A tryptophan on a helix, with a glutamate beside it in the sequence, was the most distinctive feature of this site. The target was the Fe-S cluster assembly protein HesB from Paenibacillus, possibly a single domain of it, and the binder was a nanobody. Structures and outcomes alike were computed: whether a mutation strengthened, weakened or left binding unchanged was a model's judgment, with no measurement behind it.

Target sequence: MKLEVTERAVACLQGEWGFEPGEFIRVYARYAGGGAEPYVLGIQKERPRGDGRQESTVAGGMTFFIEEGDMWFVQDKKVTIDATGPDIQFVLE

Starting nanobody sequence: QVQLVESGGGSVQAGGSLRLSCAASGYTDSIGAIAWFRQAPGKGDERVAVIISKTGSTNYADSVKGRFTISQDNAKNTVYLQMNSLKPEDTALYYCASRSGVIVEPEYDNWGQGTQVTVSS

Folding the sequences together gives this model.
């Protein structure tokens, strides 16, 4: 499993949504309902608990991380956090 | 829970202007962004404008850039859509929607009932 964050996503979070360097951003699986897939990825500002395995990356001075409890959804895939305008998008491959 | 109520729709001749209002009530602190959507007969929904409450950042569909302006009045918990240089193609049901927080995916959580805009030649 690899976690990547594009420059577009950094610009979206910092420029549109007002995120700042030094913040921690959790990537997690959430129930969305409807559509072809009942679960999707989300992000939120949250400091890591520090008591489990995680994957992380730094972009724009912000730490993005996914904890072991959410890795079931992504398995061995690469997760890329991208954006279009004010909208964050996840690419799994 | 958040409730959204639109007003300001109506009929206008091409080249005219209208201003729509989207009044928010309830747990308005949960609102991260408000957007205006429109649905024309026989077409899918189109998001025409969005404003992010905390930063005031705005984004527009190409079809309305330069003609429509989204704005907010935080004291009144109201978002406006100023529509100038209206065309018959702008005829649609216009409705606002809100999304919570800085996050994200995928859909707007609350939807208004909509207000009809009709632009005649």
């Amino acid at each position: 499993m690899k976690l990547e964050v594009t420059e577009r996503a950094v610009a979206c979070l910092q420029g549109e949504w007002g995120f700042e360097p030094g913040e921690f951003i959790r990537v997690y699986a959430r129930y969305a309902g409807g559509g072809a897939e009942p679960y999707v990825l989300g992000i939120q500002k949250e400091r890591p608990r520090g008591d489990g395995r995680q994957e992380s990356t730094v972009a724009g001075g912000m730490t993005f991380f996914i904890e072991e409890g959410d890795m079931w959804f992504v398995q061995d895939k690469k997760v890329t956090i991208d954006a279009t305008g004010p909208d964050i998008q996840f690419v799994l491959e | 829970q958040v409730q959204l109520v639109e007003s300001g729709g109506g009929s206008v001749q091409a080249g005219g202007s209208l201003r729509l209002s989207c009044a928010a009530s309830g747990y308005t602190d949960s609102i991260g962004a408000i957007a205006w959507f429109r649905q024309a007969p026989g077409k899918g929904d189109e998001r025409v404008a969005v404003i992010i409450s905390k930063t005031g950042s705005t984004n527009y569909a190409d079809s309305v850039k330069g003609r429509f302006t989204i704005s907010q009045d935080n004291a009144k918990n109201t978002v406006y859509l100023q529509m100038n240089s209206l065309k018959p193609e702008d005829t649609a049901l216009y409705y606002c929607a809100s999304r919570s927080g800085v996050i994200v995916e995928p859909e707007y959580d609350n939807w208004g009932q909509g207000t009809q805009v009709t632009v005649s030649s």

Residues were numbered sequentially along each chain, not by an antibody scheme. The tryptophan was W17 of the target, next to E16. Around them lay greasy residues (F19, I43, I88, F90), two basic ones (R30, K45) and the acidic D87. In the starting model, binder residues A33 (CDR1), I52 and T55 (CDR2), and R99 and V102 (CDR3) all packed against W17. Binder S57 and N59 hydrogen-bonded to E16, framework R47 formed a salt bridge with D87, and CDR3 residues I103 and E105 lay along the strands bearing I43, Q44 and R30. This design was the first template; each step below was compared with the template of the moment.

Step 1 combined S57->R in CDR2 with R99->K in CDR3. S57 had hydrogen-bonded to and packed on E16; R99 had packed on W17 and formed a salt bridge with D87. The pair was predicted to bind about as well as the template, which was kept. R57 still packed on E16 and hydrogen-bonded to the backbone of G15, while K99 kept W17 but lost D87. Retaining a positive charge and most of the packing probably explains the small effect.

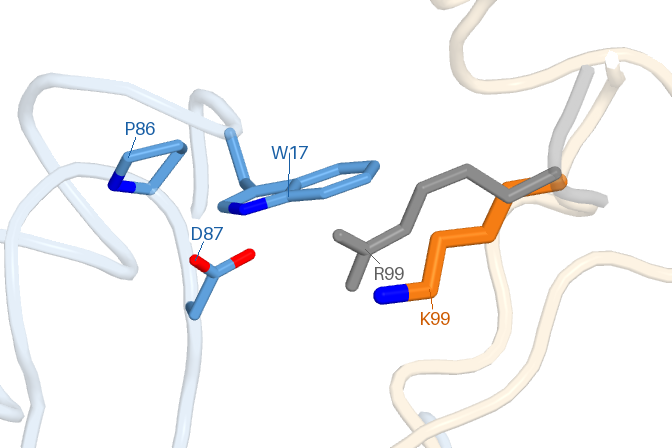
Close-up of R99->K with target residues W17, P86 and D87; the old side chain is gray, the new one orange and the target's residues blue. These views use one predicted model apiece and draw its polar contacts as dashes; only those that persist from model to model count as bonds in the text.

Step 2 paired I52->R in CDR2 with V102->N in CDR3. I52 had packed on E16 and W17, and V102 on W17 and F19. The double mutant came out far behind in the prediction, and the template stayed. The model gave no reliable placement for the new side chains, so their contacts are unknown. Both mutations replaced a greasy side chain with a polar one beside W17, a plausible cost.

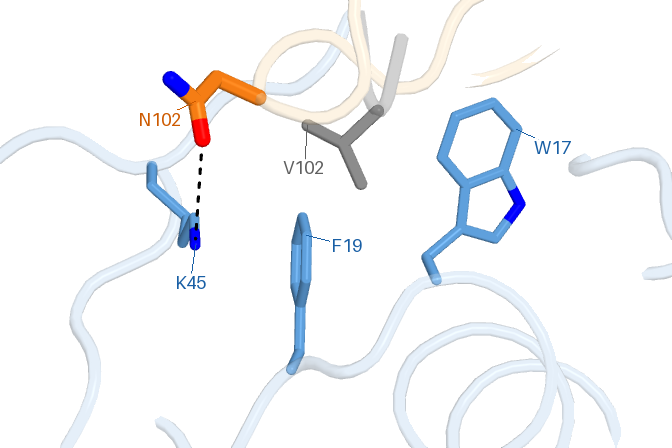
Close-up of V102->N with target residues W17, F19 and K45.

Step 3 joined G32->I in CDR1 to I52->L in CDR2. G32 had only grazed W17, whereas I52 packed on it and on E16. The predicted effect was strongly negative, and the template was retained. Again the new contacts could not be read with confidence. Since leucine is as greasy as isoleucine, the added bulk at position 32 may have mattered more, but the two were not separated.

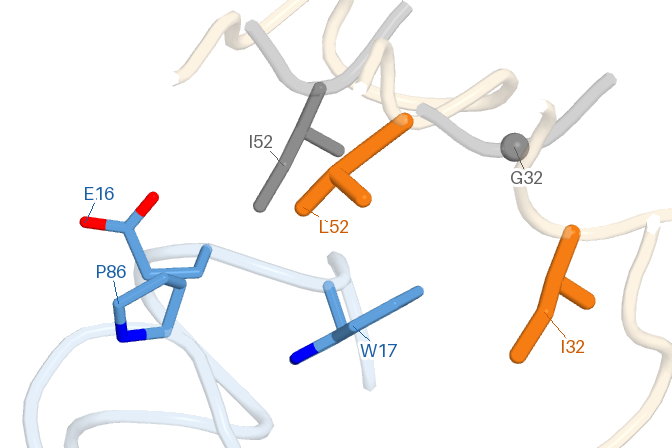
Close-up of I52->L and G32->I with target residues E16, W17 and P86.

Step 4 brought together I52->K and I103->Y. I52 had its packing on E16 and W17; I103, in CDR3, packed on I43 and Q44. This was computed to be highly unfavorable, so the template did not change. No trustworthy arrangement emerged for either new residue. Placing a charged lysine where a greasy residue had met W17 is one likely contributor.

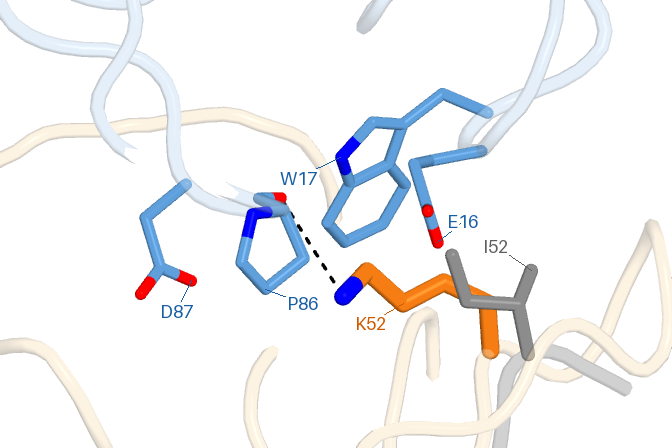
Close-up of I52->K with target residues E16, W17, P86 and D87.

Step 5 tried I52->F with I103->P, altering the same two contacts, with E16 and W17 on one side and I43 and Q44 on the other. The pair was expected to be a weaker binder, and the template stood. The modelled interface was too uncertain to list new contacts. Phenylalanine kept position 52 greasy, so the smaller, more rigid proline at 103 may have been the problem, though nothing isolated it.

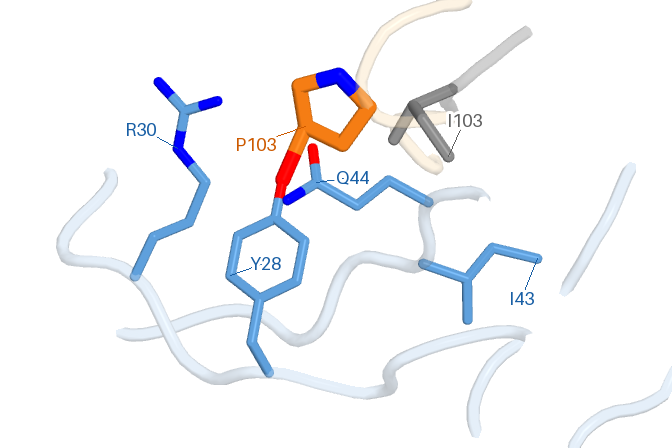
Close-up of I103->P with target residues Y28, R30, I43 and Q44.

Step 6 combined N59->L in CDR2 with I103->T in CDR3. N59 had hydrogen-bonded to E16 and packed on P86; I103 had packed on I43 and Q44. The double mutant was predicted to bind worse and was not carried forward. Its contacts could not be assigned. Leucine cannot make the side-chain hydrogen bond that asparagine offered E16, which may account for part of the loss.

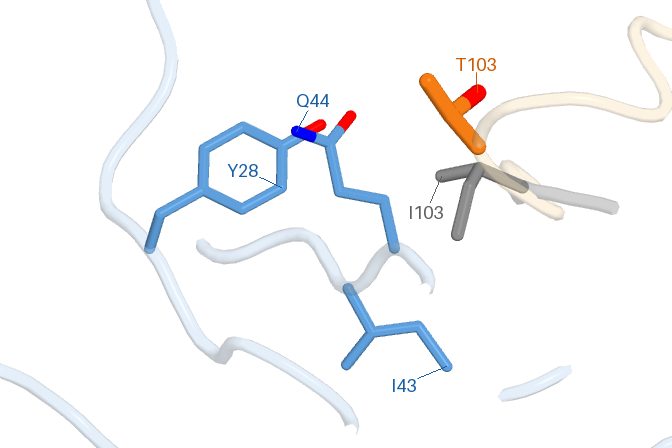
Close-up of I103->T with target residues Y28, I43 and Q44.

Step 7 changed neighbors in CDR3, V102->D and I103->R. V102 had packed on W17 and F19, I103 on I43 and Q44. The prediction showed essentially no difference, and the template remained. D102 made only slight contact with Q44 and K45, and R103 sat near the like-charged R30. Elsewhere, V104 now packed on W17 and E107 formed a salt bridge with R30; these gains may have offset the lost packing.

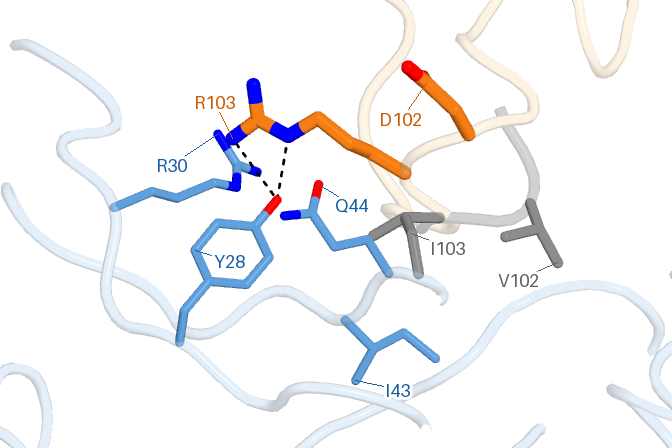
Close-up of V102->D and I103->R, the old binder laid onto the new pose, with target residues Y28, R30, I43 and Q44.

Step 8 paired I52->Y in CDR2 with V104->I in CDR3. I52 had packed on E16 and W17, while V104 had only brushed I43, I88 and F90. The pair came out ahead in the prediction and became the new template. Y52 kept the old packing, added P86, and hydrogen-bonded to that residue's backbone. I104 packed on W17, F19 and I43 and paired backbone to backbone with I43. K54 gained contact with G18, and P106 with F90. These outweighed, it seems, the loss of T55's packing on W17, N59's bond to E16 and R99's salt bridge with D87. An aromatic ring with a polar hydroxyl suits position 52, and a larger greasy side chain suits 104, but their shares are unresolved.

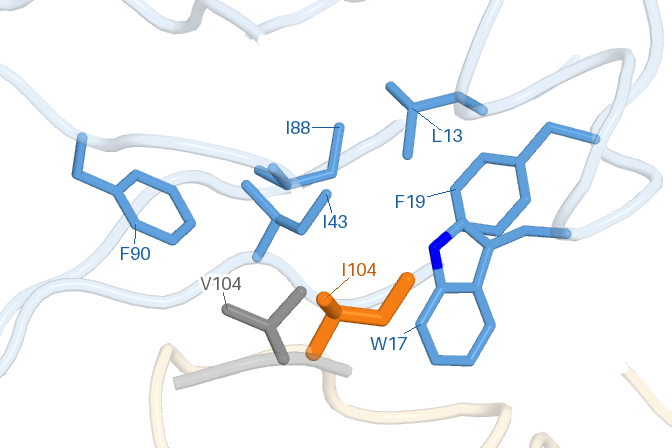
Close-up of V104->I with target residues L13, W17, F19, I43, I88 and F90.

Step 9 set G32->Y in CDR1 alongside S57->K in CDR2. G32 barely met W17; S57 hydrogen-bonded to and packed on E16. The combination was expected to be a much weaker binder, leaving the template in place. Neither new side chain was placed reliably. Lysine's charge should suit E16, so bulk at position 32 is the likelier culprit, though this is unproven.

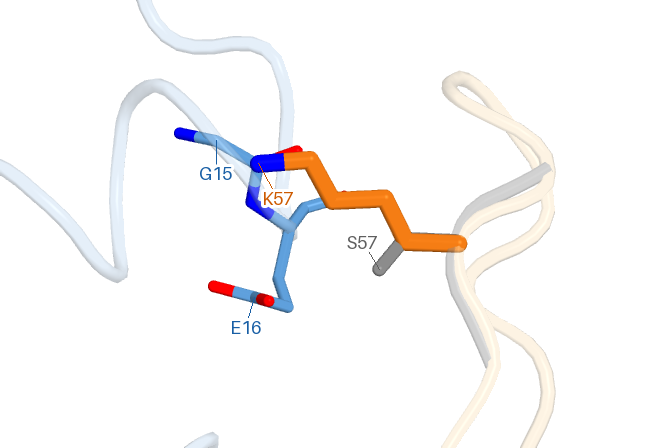
Close-up of S57->K, the variant laid onto the earlier design's pose, with target residues G15 and E16.

Step 10 made Y52->V and I104->D. Y52 had packed on E16, W17 and P86 and bonded to the backbone of P86; I104 had packed on W17, F19 and I43 and paired with the backbone of I43. The predicted effect was strongly negative, and the template was kept. The binder shifted on the target: V52 held only W17, and D104 just touched I88 and Q89. R99 regained its salt bridge with D87, but K54 lost G18. An acidic side chain probably fitted poorly among greasy neighbors.

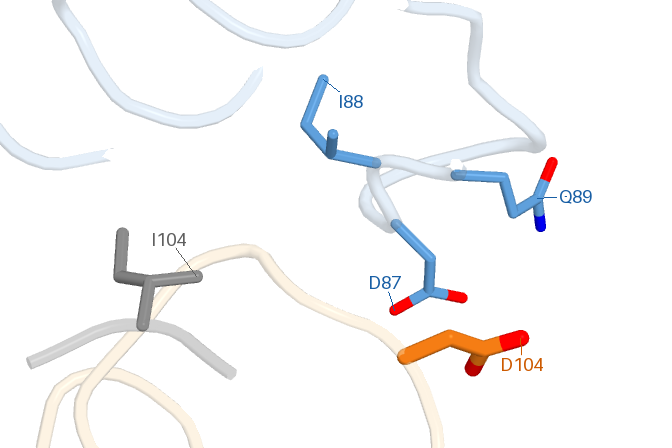
Close-up of I104->D, the old binder laid onto the new pose, with target residues D87, I88 and Q89.

Step 11 placed tyrosines side by side, I104->Y and E105->Y. I104 had the greasy contacts just described; E105 packed on Y28, R30 and V40, hydrogen-bonded to Y28 and formed a salt bridge with R30. The result was computed to be unfavorable, and the template stayed. The pose moved again, leaving Y104 in light contact with L41, G42 and F90, and Y105 with V40 alone. Tyrosine lacks the negative charge that had paired with R30, a likely part of the loss.

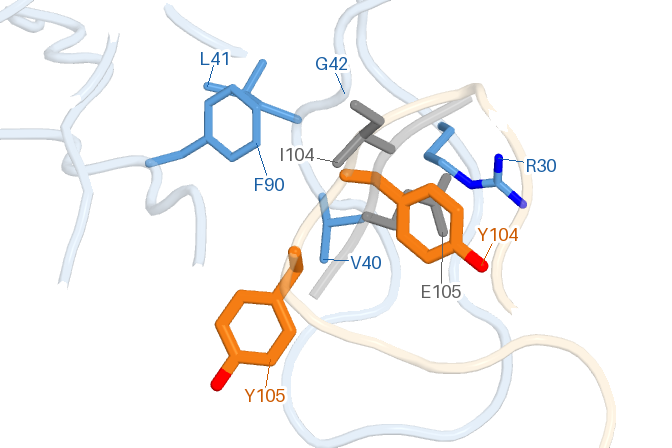
Close-up of I104->Y and E105->Y, the old binder laid onto the new pose, with target residues R30, V40, L41, G42 and F90.

Step 12 combined S100->D with V102->H, both in CDR3. S100 had grazed W17, and V102 had only skimmed I43, Q44 and K45. The double mutant was predicted to bind better and replaced the template. D100 still barely met W17, but H102 packed on K45 and paired with it backbone to backbone, and I104 now also packed on I88. The firmer hold on K45 may explain the gain; the contacts show no clear role for D100.

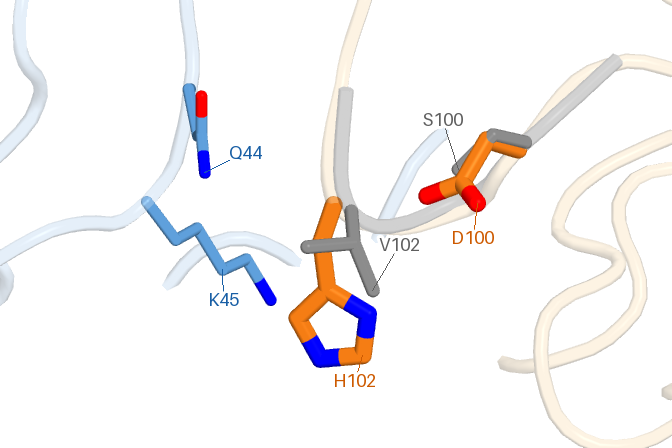
Close-up of V102->H and S100->D with target residues Q44 and K45.

Step 13 tested G101->S with E105->D. G101 lightly touched W17, F19 and K45; E105 packed on Y28 and R30, hydrogen-bonded to Y28 and held its salt bridge with R30. The pair fell far behind in the prediction, so the template was unchanged. D105 kept R30 but lost Y28, S101 made only light contacts, and P106 left F90. Aspartate's shorter side chain plausibly reached less well, though G101->S may have contributed.

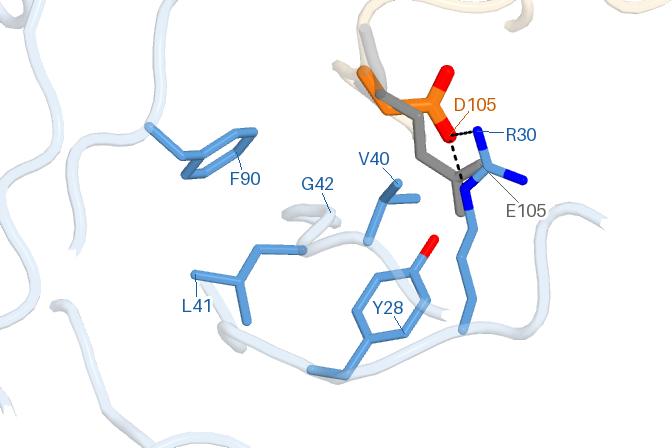
Close-up of E105->D with target residues Y28, R30, V40, L41, G42 and F90.

Step 14 introduced Y52->N and I103->L. Y52 had packed on E16, W17 and P86, with its bond to the P86 backbone; I103 packed on Q44. Binding was predicted to be much worse, and the template was retained. The new contacts were not resolved. Asparagine has no aromatic ring to set against W17, a more obvious loss than exchanging one greasy residue for another at 103.

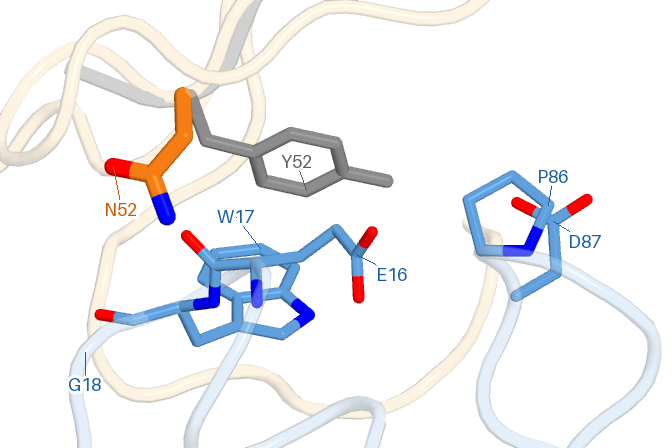
Close-up of Y52->N, the variant laid onto the earlier design's pose, with target residues E16, W17, G18, P86 and D87.

Step 15 changed T55->K in CDR2 and D100->V in CDR3. T55 had packed on E16 and hydrogen-bonded to its backbone, while D100 barely touched W17. The pair was computed to be strongly unfavorable and was dropped. Its interface could not be modelled dependably. Lysine is much larger than threonine and may not have fitted in its place, but the effect of losing D100's charge cannot be excluded.

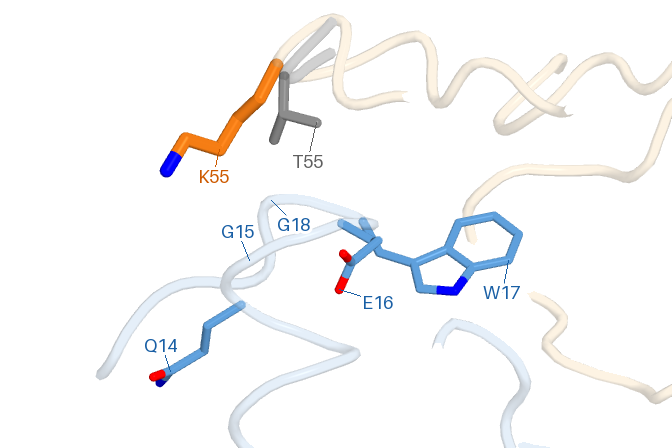
Close-up of T55->K, the variant laid onto the earlier design's pose, with target residues Q14, G15, E16, W17 and G18.

Step 16 put G101->P beside H102->D. G101 lightly touched W17, F19 and K45; H102 packed on K45 and paired with its backbone. The predicted effect was positive, and the double mutant became the template. D102 kept both contacts and added a salt bridge with K45, while P101 stayed in light contact with W17 and F19. A33 no longer packed on W17. Opposite charges at 102 and K45 offer a likely reason, with proline's share unknown.

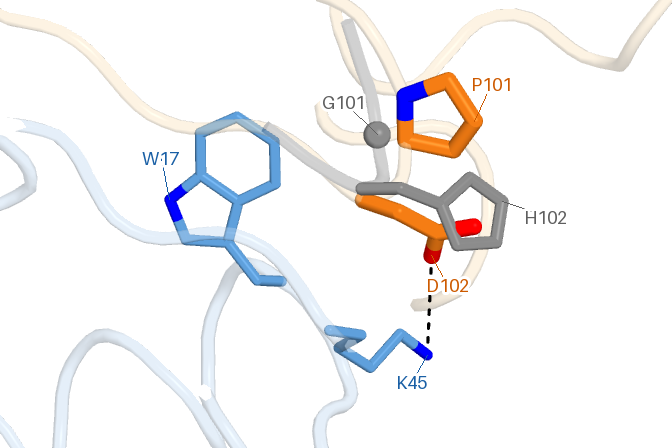
Close-up of H102->D and G101->P with target residues W17 and K45.

Step 17 joined Y52->I to R99->I. Y52 had its packing on E16, W17 and P86 and its bond to the P86 backbone; R99 packed on W17. The variant was expected to bind far more weakly, and the template held. I52 kept E16 and W17 but lost P86, I99 barely met W17, and A33 regained it. K54's salt bridge with E20 and P106's packing on V40 and F90 also disappeared. Losing tyrosine's hydroxyl and arginine's long side chain probably both counted.

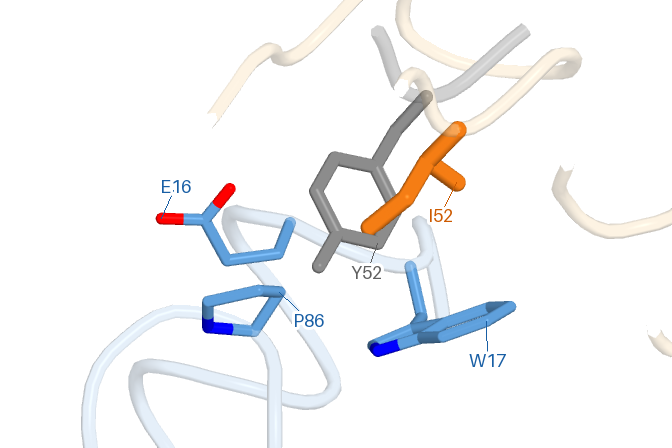
Close-up of Y52->I with target residues E16, W17 and P86.

The template from step 16 was therefore the final design, carrying I52->Y, S100->D, G101->P, V102->D and V104->I. It was predicted to bind far better than the starting nanobody.

Final nanobody sequence: QVQLVESGGGSVQAGGSLRLSCAASGYTDSIGAIAWFRQAPGKGDERVAVIYSKTGSTNYADSVKGRFTISQDNAKNTVYLQMNSLKPEDTALYYCASRDPDIIEPEYDNWGQGTQVTVSS

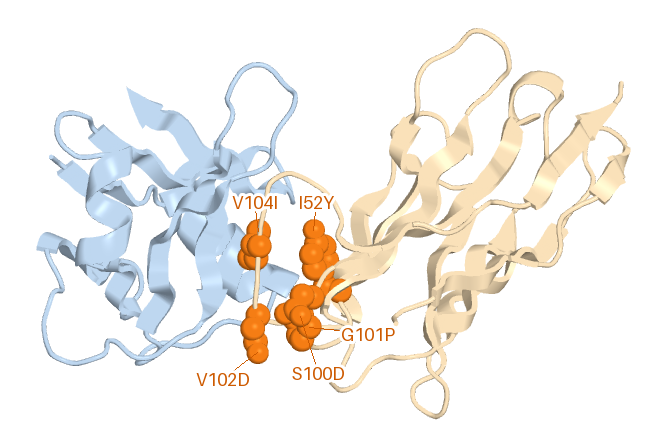
The whole final complex, with the target in pale blue, the binder in pale orange, and the side chains that differ from the start shown as orange spheres.

Taken together, the predictions favored a binder that covered W17 with CDR2 and CDR3 and matched the charges around it. At position 52 they favored tyrosine, which packed on E16, W17 and P86; every other residue tried there belonged to a losing pair. Position 104 called for a greasy, medium-sized side chain among W17, F19, I43 and I88: isoleucine did well, while aspartate and tyrosine appeared in losing pairs. Position 105 was best left as glutamate, facing Y28 and R30. Position 102 lay by K45, where aspartate was in the final design, although the same residue gave no gain in step 7 alongside I103->R.

At position 99 a long, positively charged side chain was favored; lysine was tolerated in step 1. T55 and S57 served E16 as small polar residues, though arginine at 57 was also tolerated in one pair. No replacement of I103 improved the prediction. Bulk at G32 was best avoided, since both larger residues tried there came with large predicted losses. All the mutations were made in pairs, so these preferences are guides for further designs, not separate proven effects.